# Designing a minibinder against a clostridial PTS EIIB domain

The starting design was a helical minibinder of 66 residues, set against a PTS EIIB type-3 domain-containing protein from Clostridia. All structures and binding outcomes here were computed, not measured.

Target: MKKIVLLCNGGLSTGILVKKMKASADATSYDCEISAAPVADAEVVGAEADIILLGPQVRFQMEVVKKQVSCPVVSIDPMAYGTMNGEKVLNQARKEMGD

Starting binder: MRLTPERRERLLERFKKEQPEFYNTMVEILDETDDDIALDEFFNILEDTFLFVYEPVKKVVLEALQ

In silico complex, binder last:
């Protein structure tokens, strides 16, 4: 089971995107856990994460986050975020994890 | 600000016409948004969601809320 964590400001749109990603995982029987957390929690949540996805709003903090975690850190495609394309974001994460 | 049924309908009609690729996202945002919302709070949600396309989205929304 892969653990995917979105680091973001925790707003309304992040919640919608996570819901869409979970629906895509369920539809394809992909065994994963998807959650969101504030960027300030990166070190704690990153200790158990298989990948960190940065929301577009916090992309500027990528190098700080990379120093705090040992898993891959990638930014979410802004178009996928704005269209709530959970499938595309999940596929981006799977590709980066070699899955 | 008051998101009356008329304003919600007008927002969605304009998005379908002028920003069709974001229409479904706006539907979901509005479904999660109370009828009473501070104007700055609403636009913060929009800027967060539509970061790279915020200026054209902001224009459509301002026109629909008039």
């Amino acid at each position: 089971m892969k653990k995917i964590v979105l680091l973001c400001n925790g707003g309304l749109s992040t919640g919608i995107l996570v819901k869409k990603m979970k629906a895509s995982a369920d539809a394809t029987s992909y065994d994963c856990e998807i959650s969101a957390a504030p960027v300030a929690d990166a070190e704690v949540v990153g200790a158990e994460a298989d990948i960190i996805l940065l929301g577009p709003q916090v992309r500027f903090q990528m190098e700080v986050v990379k120093k705090q975690v040992s898993c891959p850190v990638v930014s979410i495609d802004p178009m996928a975020y704005g269209t709530m394309n959970g499938e595309k974001v999940l596929n981006q994460a799977r590709k980066e994890m070699g899955d | 600000m008051r998101l009356t049924p008329e304003r919600r309908e007008r927002l969605l009609e304009r998005f379908k016409k002028e920003q069709p690729e974001f229409y479904n996202t706006m539907v979901e945002i509005l479904d999660e948004t109370d009828d009473d919302i501070a104007l700055d709070e609403f636009f913060n949600i929009l800027e967060d969601t539509f970061l790279f396309v915020y200026e054209p989205v902001k224009k459509v929304v301002l026109e629909a809320l008039q």

On the binder's second helix, Phe22 and Thr25 lay against the target around Gly82, Glu28 paired with target Lys20, and Glu32 touched target Leu12. On its third, Ile45 also met Leu12, while Asp48 and Thr49 hydrogen-bonded to target Ser13, and Asp48 to Gln57 too. In the following loop, Leu51 rested on target Pro56, and Phe52 on target Arg59 and Pro78. Every change below was made on the binder, starting from the parent, meaning the best design so far.

## The second helix and its neighbours

When Glu28Asp/Phe52Gly was introduced, predicted binding declined. Asp28 kept the salt bridge to target Lys20, but Gly52 lost target Arg59 and only grazed Pro78. Removing the ring seemed the likelier cost.

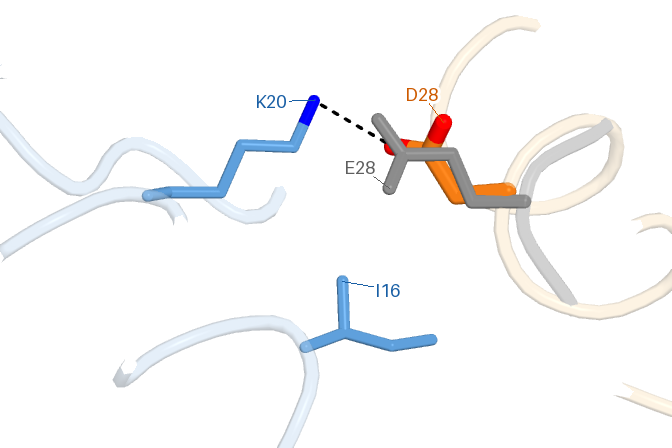
Glu28Asp beside target Ile16 and Lys20, with the old side chain gray, the new one orange and target residues blue. The close-ups each come from a single predicted structure, whose polar contacts are dashed; the text counts only contacts that most of the models share.

The Phe22Tyr/Ile45Lys design's predicted affinity was far lower than the parent's, with no reliable placement on the target. Phe22 had covered target Met79, Gly82 and Thr83, and Ile45 had met Leu12. Either the added hydroxyl or the new charge may have suited those contacts poorly.

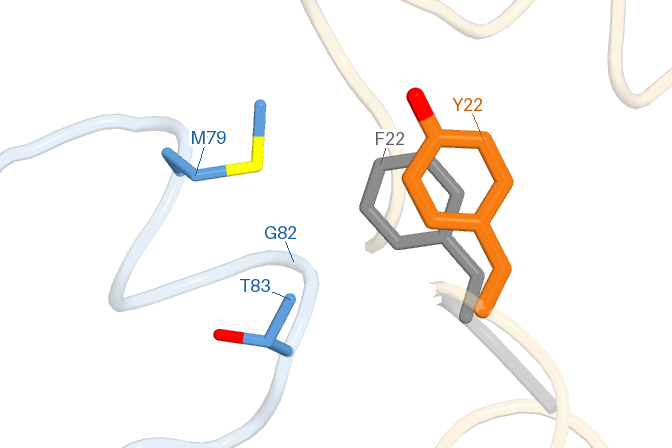
Phe22Tyr, overlaid on the parent's pose, with target Met79, Gly82 and Thr83.

Tested next, Glu28Arg/Phe52His was predicted to underperform the parent badly. Arg28 still touched target Ile16 but put a positive charge beside Lys20, plausibly turning attraction into repulsion. His52 kept target Pro78 without Arg59, and binder Thr25 lost its packing against Gly82.

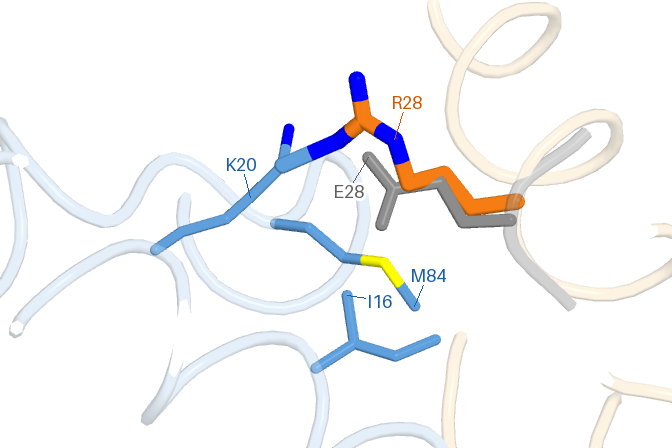
Glu28Arg with target Ile16, Lys20 and Met84.

## The third helix and the loops

With Leu51Thr/Val53Trp, computed affinity increased, and this design became the parent. Thr51 stayed on target Pro56. Val53 had made no steady contact, whereas Trp53 reached target Pro78 and Met79. That added nonpolar contact probably outweighed binder Asp48 losing its side-chain bond and packing with Gln57.

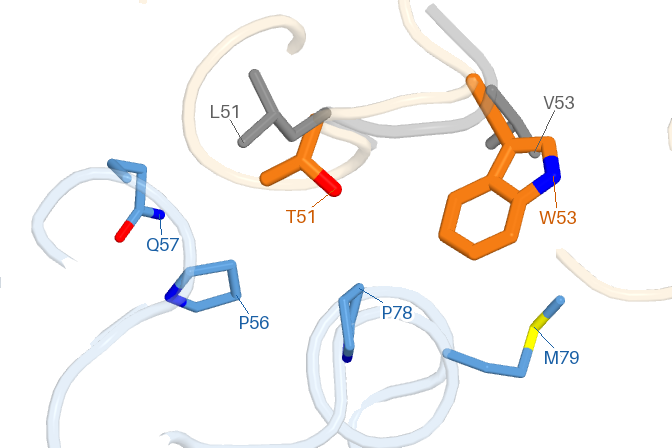
Leu51Thr/Val53Trp with target Pro56, Gln57, Pro78 and Met79.

Ile45Phe/Thr49Asp was predicted to bind much more loosely, and no convincing complex emerged. A bulky ring may have crowded target Leu12, where Ile45 had sat, or a carboxylate may have fitted poorly where Thr49 had packed against and bonded to target Ser13.

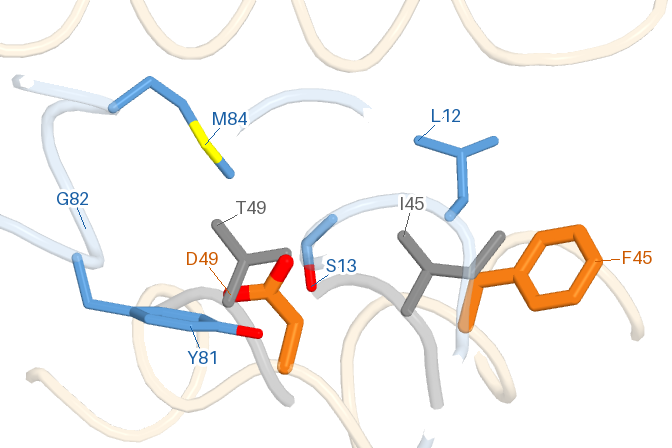
Ile45Phe/Thr49Asp, overlaid on the parent's pose, near target Leu12 and Ser13.

When Thr33Val/Phe52Leu/Pro56Glu went in, modelled binding improved, giving a new parent. Val33 still only brushed target Leu12, Leu52 kept target Pro78, and binder position 56 stayed clear of the target. Binder Asp48 regained its Gln57 contacts, while Thr49 lost its Ser13 bond and Glu32 its contact with Ile16. These trades did not clearly explain the gain.

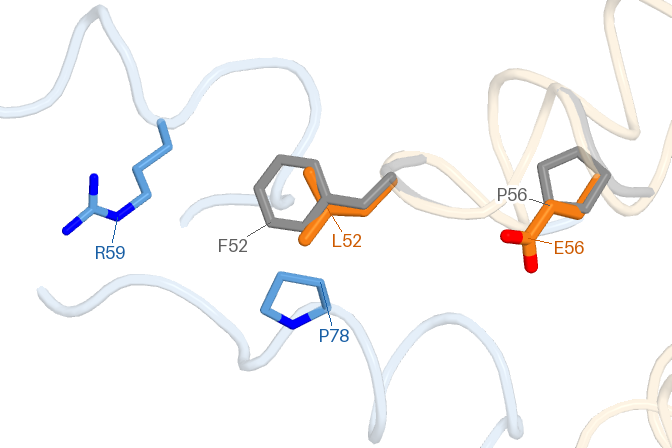
Phe52Leu/Pro56Glu with target Arg59 and Pro78.

For Ile29Ala/Asp48Leu/Thr51Met, predicted affinity was far lower, and the binder's placement was uncertain. Leucine could not reproduce Asp48's side-chain hydrogen bonds to target Ser13 and Gln57, a plausible cause. However, the design also trimmed Ile29, near target Leu12 and Ile16, and lengthened the side chain on target Pro56.

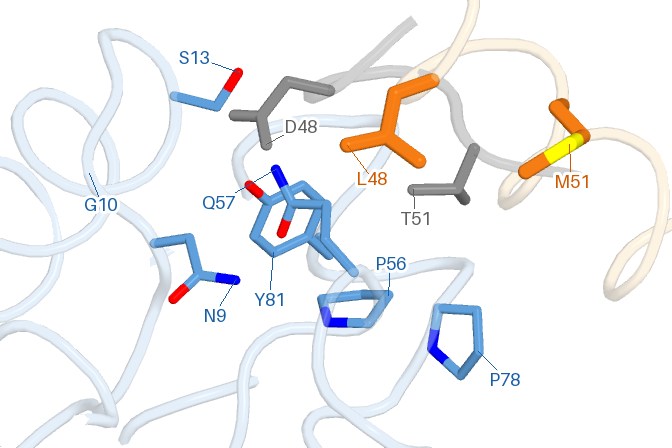
Asp48Leu/Thr51Met with target residues including Ser13, Pro56 and Gln57.

## The face toward target Ile16 and Lys20

Glu28Asp/Glu32Lys/Phe50Ile/Leu52Phe fell far short of the parent in the prediction, with no dependable pose. Phe52 had been present in earlier parents, and Phe50 had only skimmed target Gly82. Lys32 reversed a charge on the helix facing target Lys20, making it one suspect among the four changes.

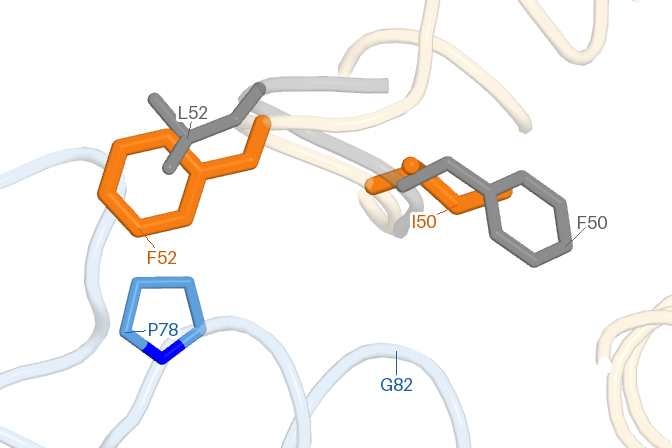
Phe50Ile/Leu52Phe, overlaid on the parent's pose, with target Pro78 and Gly82.

With Phe22Ser/Glu28Asp, computed affinity roughly matched the parent's, and the parent was retained. Ser22 gave up target Met79, Gly82 and Thr83, while Asp28 held the Lys20 salt bridge. Elsewhere on the binder, Glu32 gained Ile16 and a salt bridge to Lys19, and Thr49 regained its Ser13 bond. These perhaps offset the missing ring, Asp48's lost side-chain bonds and Trp53's departure from Pro78.

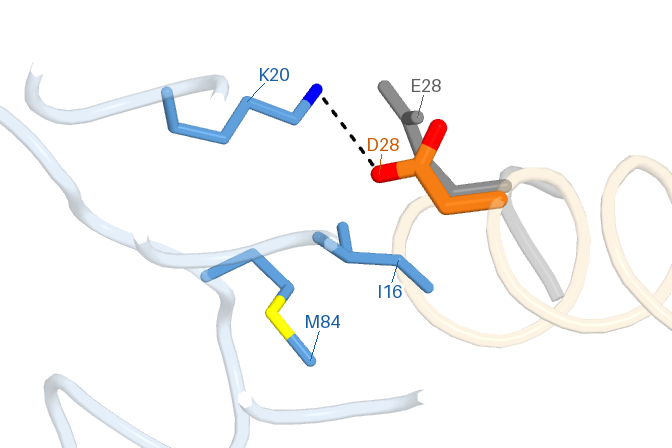
Glu28Asp with target Ile16, Lys20 and Met84.

Pro5Lys/Leu11Ile/Glu28Asp/Lys59Arg was predicted to bind more tightly and became the parent. Only Asp28 touched the target steadily, keeping Ile16 and the Lys20 salt bridge. The contacts did not account for the gain, which might have come from effects on the binder's own fold.

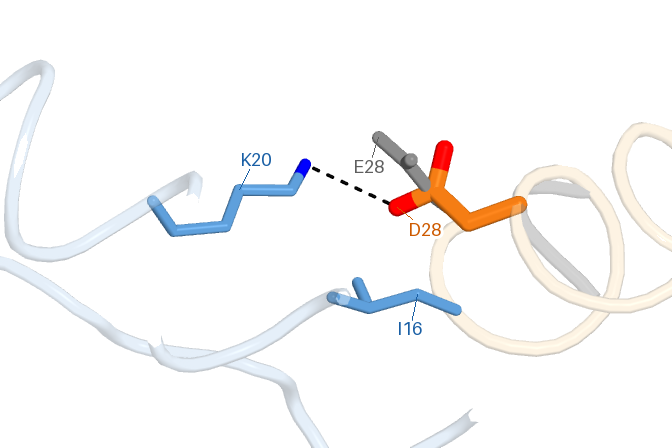
Glu28Asp with target Ile16 and Lys20.

## Around target Ser13 and Gln57

When Asp28Gln/Val33Ala/Asp48Asn/Thr49Arg was introduced, predicted binding declined sharply and the model found no trustworthy arrangement. Gln28 removed the charge paired with target Lys20, Asn48 neutralized the residue on Gln57, and Arg49 put a long cation where threonine had fitted against Ser13. Any of these could have mattered, whereas Val33 had made little contact.

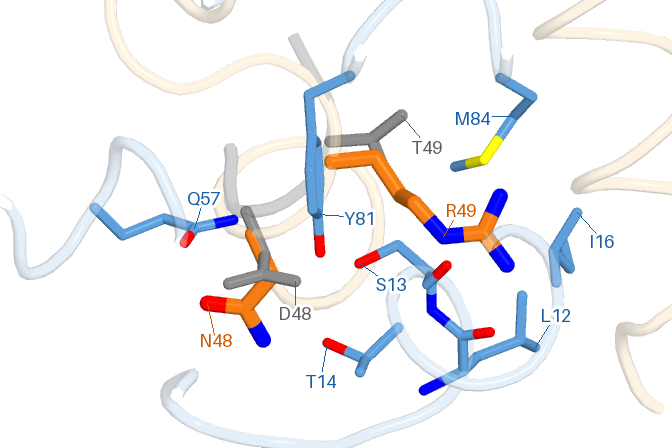
Asp48Asn/Thr49Arg, overlaid on the parent's pose, near target Ser13 and Gln57.

The Ile29Leu/Glu32Arg/Asp48Leu/Leu52Asp design's expected affinity was much lower, again without a reliable pose. Besides reshaping position 29 and replacing the acid at target Gln57, it reversed the charge beside target Leu12 and Ile16. It also offered a carboxylate to nonpolar target Pro78, probably a poor match.

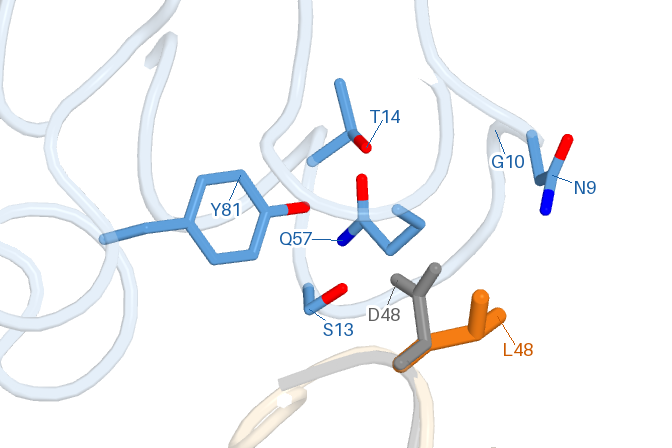
Asp48Leu, overlaid on the parent's pose, near target Gly10, Ser13 and Gln57.

Phe22Leu/Asp48Leu was modelled as greatly underperforming the parent. Leu22 lost target Met79 and only grazed Gly82 and Thr83. Leu48 kept the backbone hydrogen bond to target Gln57 and added contact with Gly10, while binder Thr49 regained its Ser13 bond. Since serine had been tolerated at 22, the likelier problem was a greasy side chain at 48 in polar surroundings.

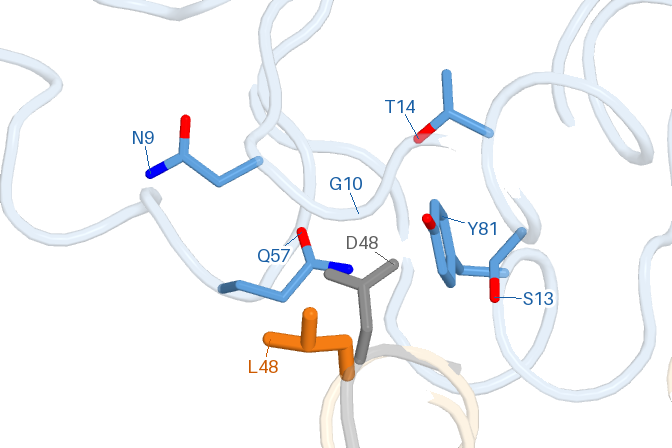
Asp48Leu near target Asn9, Gly10, Ser13 and Gln57.

## The nonpolar contacts along the interface

With Thr51Val/Leu52Phe/Trp53Tyr, computed affinity decreased. Val51 touched target Gln57 as well as Pro56, Phe52 kept Pro78, Tyr53 kept Pro78 and Met79, and binder Phe50 settled against Gly82. The contacts gave no clear reason for the drop, though tyrosine offers less surface than tryptophan.

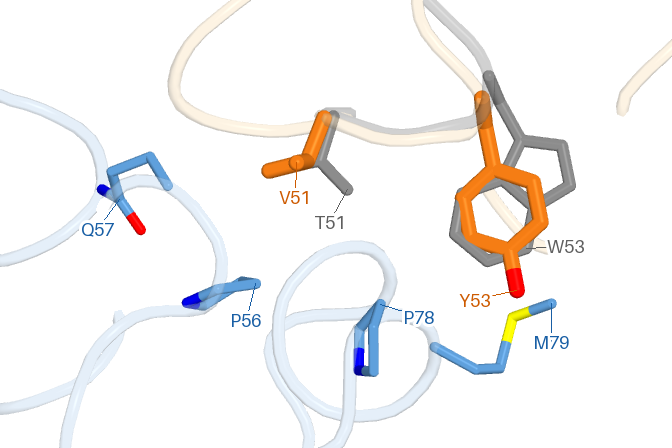
Thr51Val/Trp53Tyr with target Pro56, Gln57, Pro78 and Met79.

Ile29Leu/Glu32Tyr/Ile45Phe/Phe50Leu was predicted to bind far more loosely, with no credible docking. Positions 29, 32 and 45 had all bordered target Leu12, so two new rings may have overfilled that space. Leu50 also removed the ring near target Gly82.

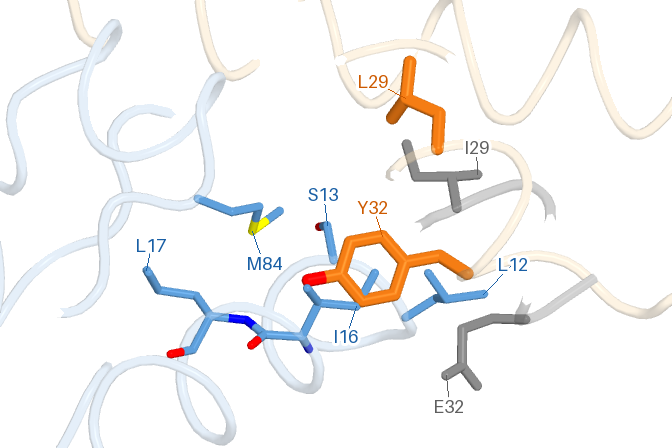
Ile29Leu/Glu32Tyr, overlaid on the parent's pose, near target Leu12, Ser13 and Ile16.

When Asp28Lys/Ile29Pro went in, modelled binding fell steeply and the pose became uncertain. Lys28 replaced target Lys20's salt-bridge partner with a like charge, and proline at 29, beside target Leu12 and Ile16, probably disrupted the binder's helix.

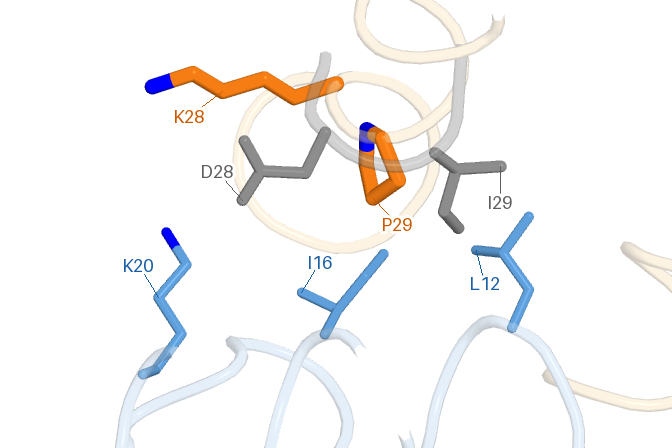
Asp28Lys/Ile29Pro, overlaid on the parent's pose, with target Leu12, Ile16 and Lys20.

## What this target wants

The best design carried Pro5Lys/Leu11Ile/Glu28Asp/Thr33Val/Leu51Thr/Phe52Leu/Val53Trp/Pro56Glu/Lys59Arg. It was predicted to bind far better than the starting design, with a confidently modelled interface.

Best binder: MRLTKERRERILERFKKEQPEFYNTMVDILDEVDDDIALDEFFNILEDTFTLWYEEVKRVVLEALQ

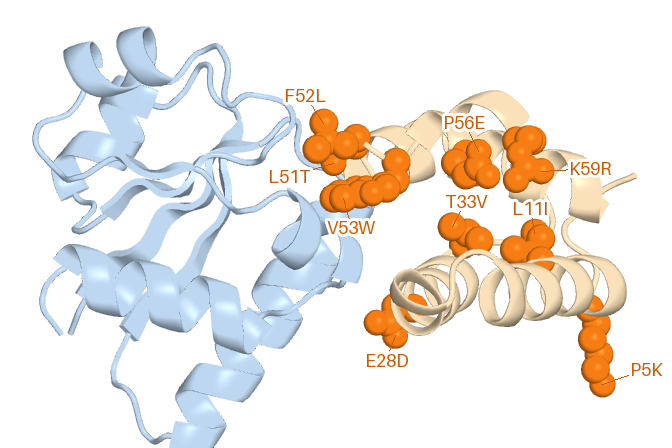
The whole final complex, with the target pale blue, the binder pale orange and side chains that differ from the start as orange spheres.

No change was tested alone, so these preferences were inferred from combinations. The predictions favored an acid at binder position 28 facing target Lys20, Asp48 against Gln57, and compact Thr49 against Ser13. They favored Ile45 and Glu32 around target Leu12. In the loop, they favored Thr51 on target Pro56, a nonpolar residue such as Leu52 on Pro78, and large, aromatic Trp53 across Pro78 and Met79. Binder Thr25 bonded to the backbone of target Gly82 but was never varied, and neighbouring Phe22 proved replaceable by serine in one design.

The predictions argued against positive charge at binder positions 28 and 32, leucine at 48, charge or extra bulk at 45 and 49, glycine or polar residues at 52, and proline within the second helix.